The target is a type III effector protein from Ralstonia solanacearum.

Target sequence: MNSLQVGPEAKVPQPQELIGEERAKDLDVRFGSLQPVRTKDGDGIHAWERDEDGRPLVHPSRLVLQDTGGEPPDWTDPDVKKAFDVDALKKNEKRYIWAVSLLGRVFVGEEVPVESSPDSEKQHYQGHPLLVGGGNARICGEFQFDAPSGKLKVVNKSGRYSRYEDRNEAHLLEVGEIVRQAVAPLGLEVETEYLAGKTPEALVLPSLDPSRQTGPAD

Starting minibinder sequence: MDDDEKLEKFLRSLGLSREEAKKLIKIAKEAINEIELDMNKFQSEMQELMKKSKDGKDRKILEFFYIMMMEIFLDQIDFLEKIINNLRKMLKEQ

Structure prediction before any mutation:
């Protein structure tokens, strides 16, 4: 059934129209609904996350943790290390982030520091939107390394994709299991840390309730 | 013969060495990643364009184009995944 869901408002097609209803429902349960980049906690996609034509940048070096067929990444491959250098993470030399895509794939890349202007008191970063080309995403977050325990931490820290009402700890646990399988060849143990957050008032559109609806928020 | 059987037969007819099959798997995986990235970028650009388009025939054309192109991206990914799965099956048989 190929019906275009078009209203008089500027709405995007629903996931069911793109990947099939059953697959879309499964991914929503596992990773949370597909949501646009938030506008409340900033400008959504920052100027330094756009090219000269104003289009969202795409991360040049990223890794997808799930292989077709379930094989872990080849950690000896320099391109894999370029996208996710676990040693650099352990040394706090680089920051790494993750995003779950429309198709439920976990993209990983460096959160790249941007050269700040002299007047900026805050380090700017190219972050989560780059992993999905400025598109929609499911739950997103960061990696941390807990030196005392020696564990890799998977944290749902993303102000732009992870503060939606439908996000929950089960979504993070799904990502955590994917990460655990991917880094098992490195001998790393993985733990998750779920950060519960409040929905900002301005995120709630006047015509929508942030209740436990499964559909996308307008 | 259905399309899945035709694909498997074709891949087996190539007489690939183990090394060649592994290289093709890597290339197919890289292609899938690039297609999904292109798909995400296209989605973002079309969403912006559709928000600027208020009503009428132009909006419906954009929505049709968006759906059609997204289906093409997904079909390409599906095809490459089938190639990977067939090649891995063949490697396990050896």
């Amino acid at each position: 059934m190929n019906s275009l869901q078009v209203g008089p408002e500027a709405k995007v097609p629903q996931p069911q129209e793109l990947i099939g209803e059953e697959r879309a429902k499964d991914l929503d349960v596992r990773f949370g609904s597909l949501q646009p980049v938030r506008t409340k906690d900033g400008d959504g996609i920052h100027a330094w996350e756009r090219d000269e034509d104003g289009r969202p940048l795409v991360h040049p070096s990223r890794l997808v943790l799930q292989d077709t067929g379930g094989e872990p990444p080849d950690w000896t491959d320099p391109d894999v290390k370029k996208a996710f250098d676990v040693d650099a993470l352990k040394k706090n030399e680089k920051r790494y982030i993750w995003a779950v895509s429309l198709l439920g794939r976990v993209f990983v890349g460096e959160e790249v520091p941007v050269e700040s202007s002299p007047d900026s008191e805050k380090q700017h970063y190219q972050g989560h939107p780059l992993l999905v080309g400025g598109g929609n995403a499911r739950i997103c977050g960061e990696f941390q390394f807990d030196a005392p325990s020696g564990k890799l931490k998977v944290v749902n820290k993303s102000g732009r994709y992870s503060r939606y009402e439908d996000r929950n700890e089960a979504h993070l646990l799904e990502v955590g299991e994917i990460v655990r399988q991917a880094v098992a060849p490195l001998g790393l143990e993985v733990e998750t840390e779920y950060l519960a957050g409040k929905t900002p008032e301005a995120l709630v559109l006047p015509s929508l309730d942030p209740s436990r609806q499964t559909g996308p928020a307008d | 013969m259905d399309d899945d059987e035709k694909l498997e037969k074709f891949l087996r007819s190539l007489g690939l060495s183990r090394e060649e099959a592994k290289k093709l798997i890597k290339i197919a995986k890289e292609a899938i990643n690039e297609i999904e990235l292109d798909m995400n970028k296209f989605q973002s650009e079309m969403q912006e364009l559709m928000k600027k388009s208020k009503d009428g025939k132009d909006r419906k054309i954009l929505e049709f184009f968006y759906i059609m192109m997204m289906e093409i991206f997904l079909d390409q990914i599906d095809f490459l995944e089938k190639i990977i799965n067939n090649l891995r099956k063949m490697l396990k048989e050896q």

All structures and effects described here come from a computational model, so they are plausible but untested predictions.

The first mutant swaps binder Ile32 to Lys, Asn33 to Ile, Glu36 to Tyr and Glu81 to Tyr. In the starting design, its parent, Ile32 grazes target Arg105, Asn33 contacts Arg62, Val64 and Arg105, and Glu81 rests on Thr68. Binder Glu36 forms a salt bridge with target Arg105, hydrogen-bonds to Ser101 and lies against Leu103 and Phe107. Computed binding goes down sharply, and the model finds no reliable placement for the binder. Losing an acid and adding a base near Arg105 may be responsible, but the four swaps cannot be separated.

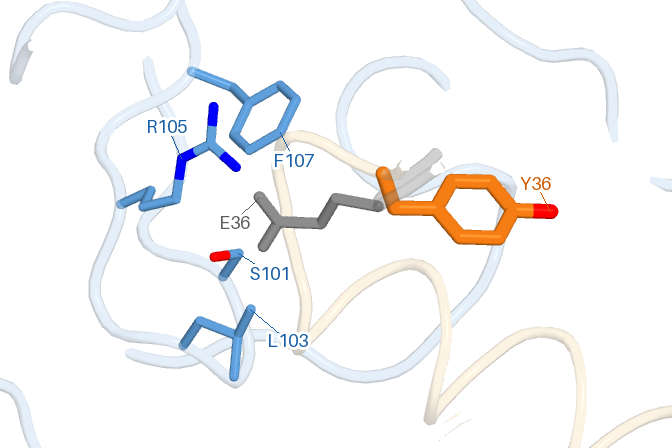
Glu36 to Tyr, overlaid on the parent's pose near Ser101, Leu103, Arg105 and Phe107, with the old side chain gray, the new one orange and target residues blue. The close-ups each come from a single predicted structure, whose polar contacts are dashed; some don't hold up in repeat predictions, and the text doesn't count them.

Again from the starting design, Lys26 goes to Tyr, Gln47 to Ile, Tyr66 to Phe and Leu74 to Tyr. The old residues touch, respectively, target Asp77, Val12, Pro13 with Leu18, and a hydrophobic patch of Leu18, Ile19 and Leu103. This mutant ranks lower. The binder shifts, and its Tyr74 hydrogen-bonds to target Arg23 but leaves Leu18. Salt bridges from binder positions 26 and 29 to target Asp77 and Asp67 disappear, perhaps outweighing the new contacts.

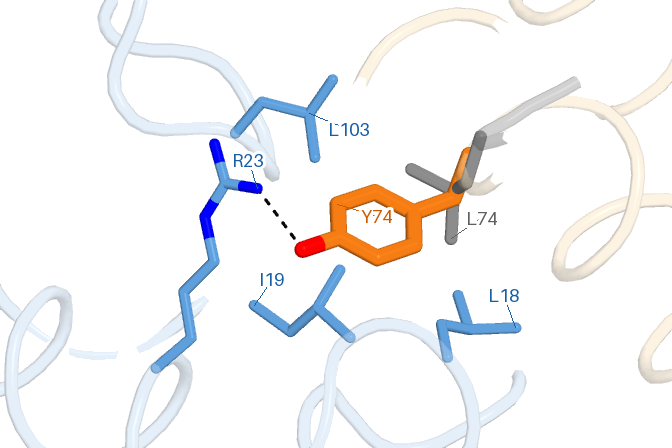
Leu74 to Tyr beside target Leu18, Ile19, Arg23 and Leu103.

Binder Gln47, which leans on target Val12, is swapped to Ser. Predicted affinity holds about level, and the parent stays. Serine makes no lasting contact, but the pose shifts and binder Tyr66 reaches Val12, which may explain why the glutamine is dispensable.

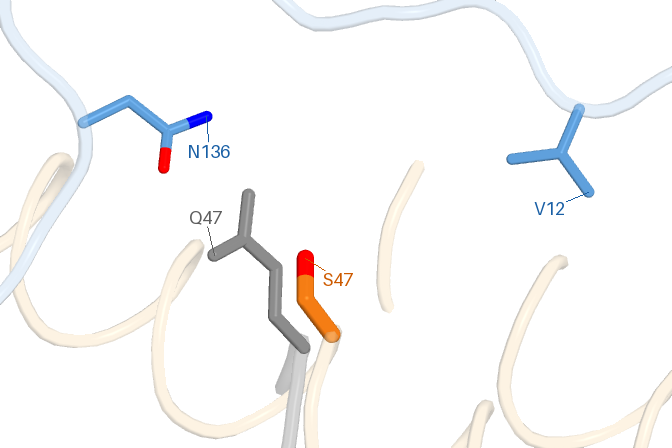
Gln47 to Ser near target Val12 and Asn136.

Next, binder Glu36 alone goes to Ser, changing the residue that engages target Ser101, Leu103, Arg105 and Phe107. Predicted affinity falls steeply, and no dependable pose remains. Serine is uncharged and short, so glutamate's combination of charge and reach appears to anchor the complex. Its loss could also suffice to explain the first mutant.

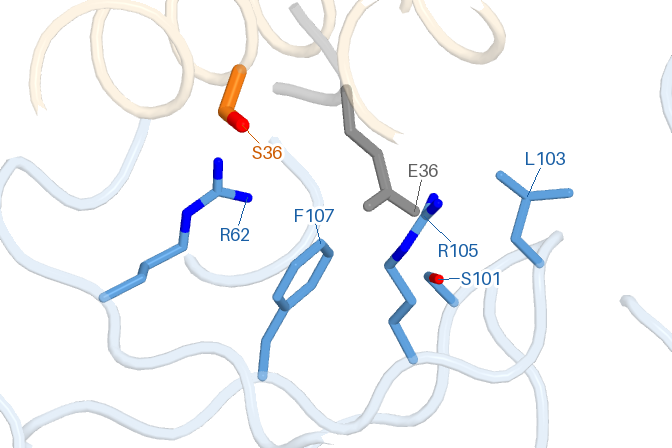
Glu36 to Ser with target Ser101, Leu103, Arg105 and Phe107.

Binder Ser44, hydrogen-bonded to the backbone of target Gly134, is swapped to Tyr. Computed binding goes up, and this mutant becomes the parent. The ring lies against target Ile45, Pro56 and Gly134, and the tyrosine hydrogen-bonds to Arg50, while binder Gln43 gains a bond to the backbone of Asn136. Tyrosine probably suits this site because it covers nonpolar loop surface beyond serine's reach and still offers a polar tip.

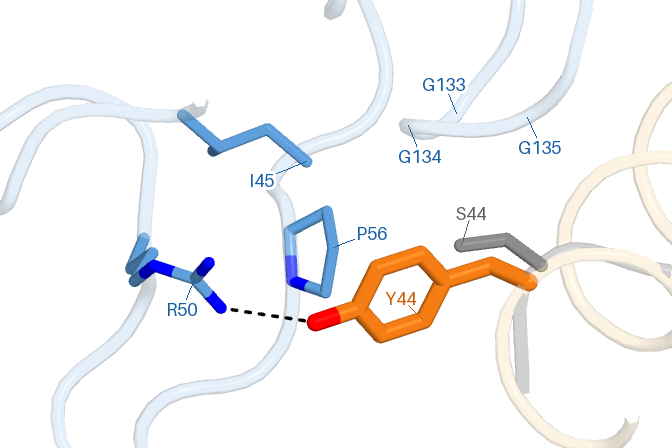
Ser44 to Tyr among target Ile45, Arg50, Pro56 and Gly134.

On the new parent, Leu37, which touches target Val58 and Arg62, goes to Phe. The swap is expected to enhance affinity and is carried forward. With a shift in pose, the ring keeps both partners and adds target Leu131, Val132 and Gly133. The larger hydrophobic side chain seems to fill space that leucine leaves empty.

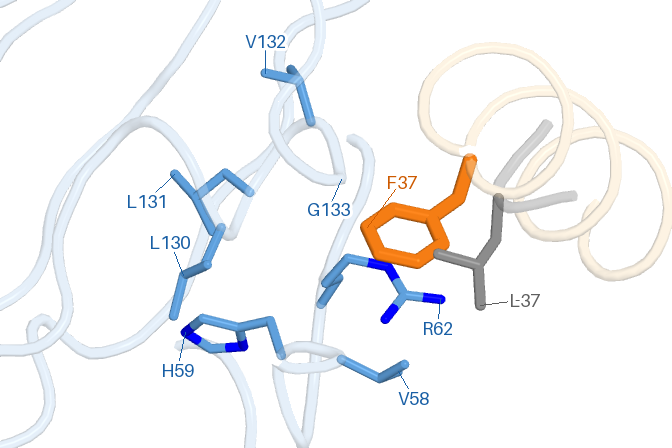
Leu37 to Phe with target Val58, Arg62, Leu131, Val132 and Gly133.

The following mutant combines Ile32 to Trp, Glu36 to Val, Phe37 to Met and Tyr66 to Ile. In the parent, Ile32 skims target Arg105, Glu36 pairs with it, Phe37 sits between Val58 and Leu131, and Tyr66 touches Val12. The mutant ranks far lower, with no trustworthy binding arrangement. Valine, like serine, cannot form the salt bridge to Arg105, making position 36 the leading suspect, although the other swaps may contribute.

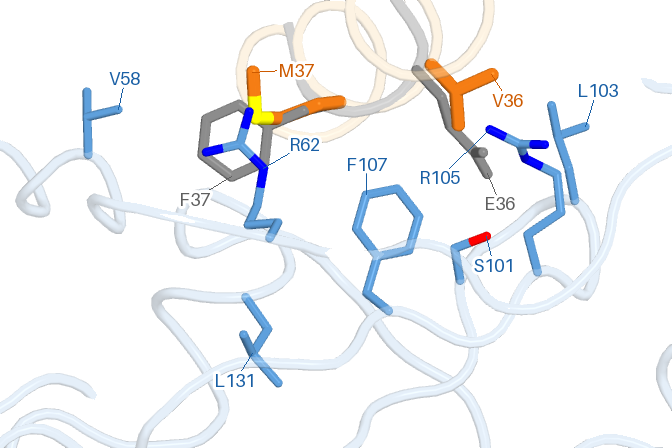
Phe37 to Met and Glu36 to Val, overlaid on the parent's pose near target Val58, Arg62, Arg105 and Leu131.

Binder Lys29 then goes to Asn, Asn33 to Ala, Lys41 to Arg and Asn85 to Gln. Lys29 forms a salt bridge with target Asp67, and Asn33 touches Val64 and hydrogen-bonds to Arg105. Lys41 only brushes the area around target Val58 and Gly133, as Asn85 does Thr68. Predicted affinity rises, and all four swaps enter the parent.

Asn29 now touches target Gln66 and hydrogen-bonds to target Glu71, Ala33 keeps Val64, and Arg41 settles against Val58 and Gly133. Gln85 has no stable partner. Elsewhere, binder Ile32 meets target Arg105 and binder Glu81 pairs with Arg23. A closer fit along the helix may be the reason, but no single swap can be credited.

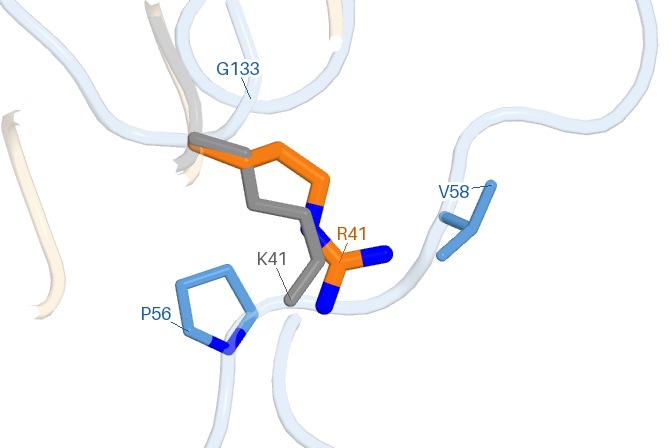
Lys41 to Arg beside target Pro56, Val58 and Gly133.

Binder Lys60 lies against target Pro8 and hydrogen-bonds to its backbone. Swapping it to Ala leaves computed binding essentially unchanged, and the parent is retained. Both interactions vanish, suggesting that they are worth little, as is common for a flexible lysine that water can solvate equally well.

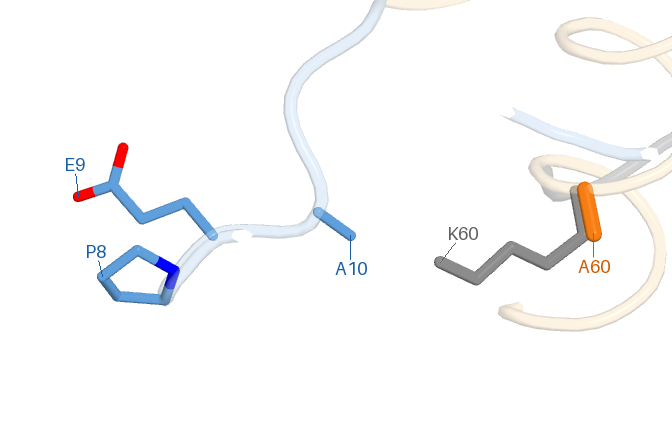
Lys60 to Ala near target Pro8, Glu9 and Ala10.

The binder's Glu71, in only glancing contact with target Met1, Leu4 and Leu18, goes to Asp. The mutant ranks about the same and is not adopted. The shorter acid has no persistent contact, but there was probably little to lose.

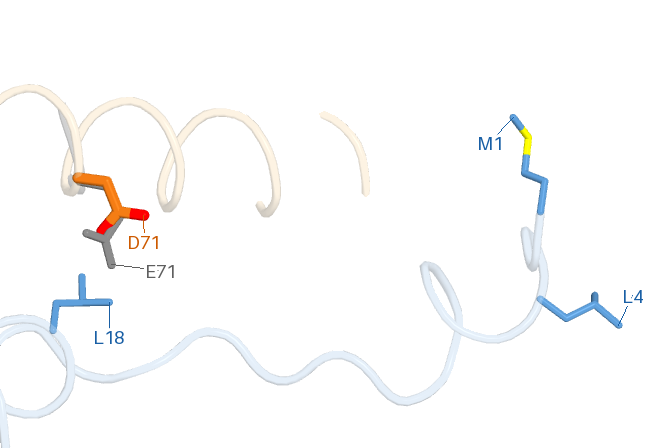
Binder Glu71 to Asp near target Met1, Leu4 and Leu18.

Another mutant carries Ala33 to Asp, Glu34 to Asp, Glu45 to Asn and Ile67 to Lys. Ala33 and Ile67 rest on target Val64 and Pro13, while Glu34 and Glu45 form salt bridges with Arg62 and Arg55. Together the swaps are expected to reduce affinity. Asp33 gains a salt bridge to target Arg105 and Lys67 still touches Pro13, but the shorter Asp34 and neutral Asn45 scarcely reach their arginines. Those lost charge pairs are a plausible cause, though neither is tested alone.

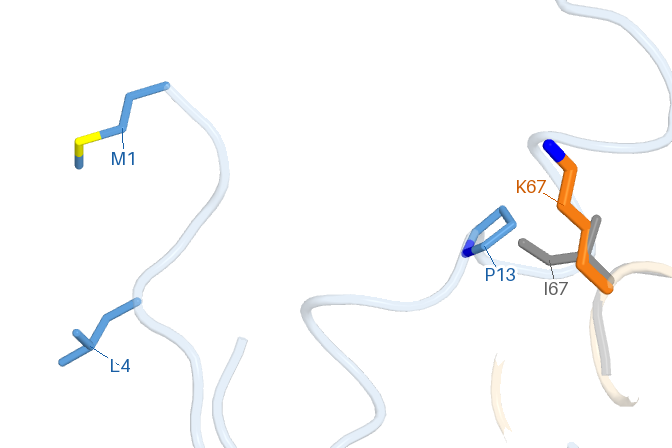
Ile67 to Lys with target Met1, Leu4 and Pro13.

Binder Leu74, set against target Leu18, Ile19 and Leu103, goes to Phe. Computed binding goes down. The ring keeps Leu18 and Ile19 but trades Leu103 for Leu102, and binder Ile25 and Asn29 lose touch with target Glu71. Leucine's branched shape may fit this patch better than a flat ring, a reading consistent with the earlier mutant containing Tyr74.

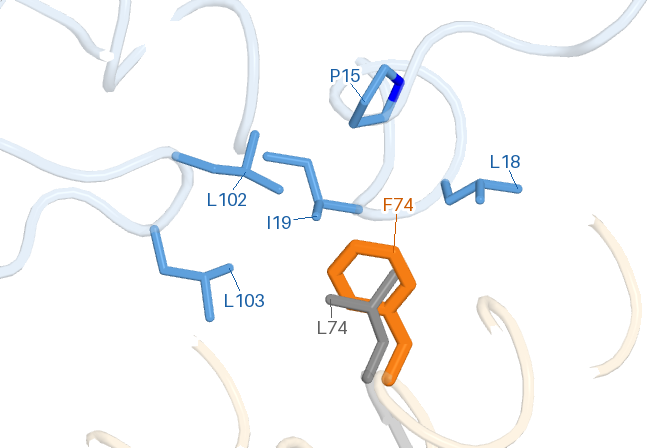
Leu74 to Phe among target Leu18, Ile19, Leu102 and Leu103.

The parent next receives Glu34 to His, Gln43 to Tyr, Tyr66 to His and Ile67 to Leu. Glu34 pairs with target Arg62, Gln43 touches Pro15 and bonds to the Asn136 backbone, and Tyr66 and Ile67 cover Val12 and Pro13. Predicted affinity falls. His66 keeps target Val12 and Leu67 adds Leu18, but Tyr43 exchanges the Asn136 bond for one to Gln14, and His34 forms no salt bridge. As with Asp34, losing the Arg62 pairing may matter, though the accompanying swaps leave this uncertain.

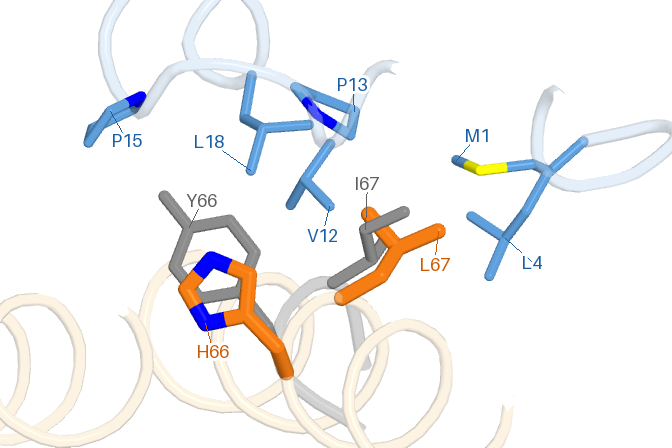
Ile67 to Leu and Tyr66 to His near target Val12, Pro13 and Leu18.

The binder's Glu71, at the fringe of target Met1, Leu4 and Leu18, is now swapped to Leu. No appreciable change in affinity is predicted, so the parent stands. Leucine does make contact with target Leu18, yet with Asp and Leu both tolerated, this position appears to contribute little.

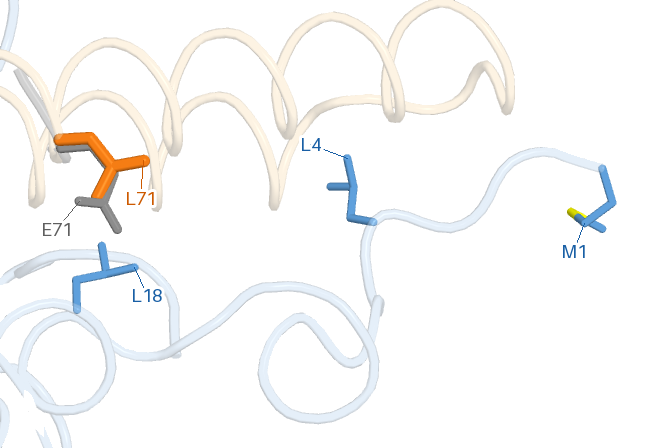
Binder Glu71 to Leu near target Met1, Leu4 and Leu18.

Binder Phe37, which contacts target Val58, Arg62, Leu131, Val132 and Gly133, goes to His. This mutant ranks lower. Histidine hydrogen-bonds to the backbone of target Leu130 and Gly133 but loses Leu131. The new bonds probably fail to repay the cost of stripping water from a polar ring, and the site seems to prefer a large nonpolar one.

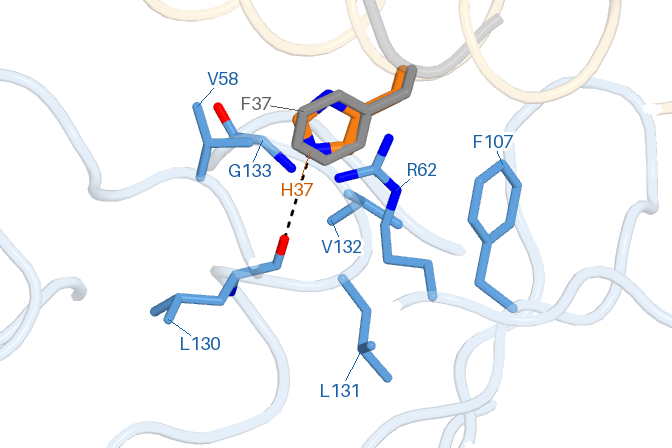
Phe37 to His with target Val58, Arg62, Leu130, Leu131 and Gly133.

The best design overall carries Lys29 to Asn, Asn33 to Ala, Leu37 to Phe, Lys41 to Arg, Ser44 to Tyr and Asn85 to Gln. It ranks far higher than the start, and its interface is modelled with confidence.

Final sequence: MDDDEKLEKFLRSLGLSREEAKKLIKIANEAIAEIEFDMNRFQYEMQELMKKSKDGKDRKILEFFYIMMMEIFLDQIDFLEKIIQNLRKMLKEQ

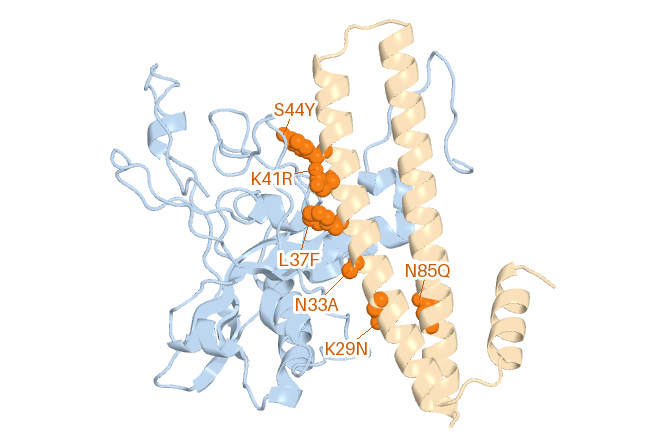
The final complex, with the target pale blue, the binder pale orange and side chains that differ from the start as orange spheres.

The predictions favor an interface centered on the binder's second helix. Position 36 needs glutamate facing target Arg105 and Ser101. Position 37 does best with phenylalanine against target Val58, Arg62 and Leu131 to Gly133, and position 44 with tyrosine reaching Ile45, Pro56 and Arg50. On the third helix, leucine at 74 suits the patch of target Leu18, Ile19 and Leu103.

With less certainty, the predictions favor glutamates at binder positions 34 and 45, opposite target Arg62 and Arg55, and Asn29, Ala33, Arg41 and Gln85 as a group. Binder positions 47, 60 and 71 tolerate the swaps tried. The changes to avoid are removing the acid at 36, placing a polar ring at 37 and putting an aromatic at 74.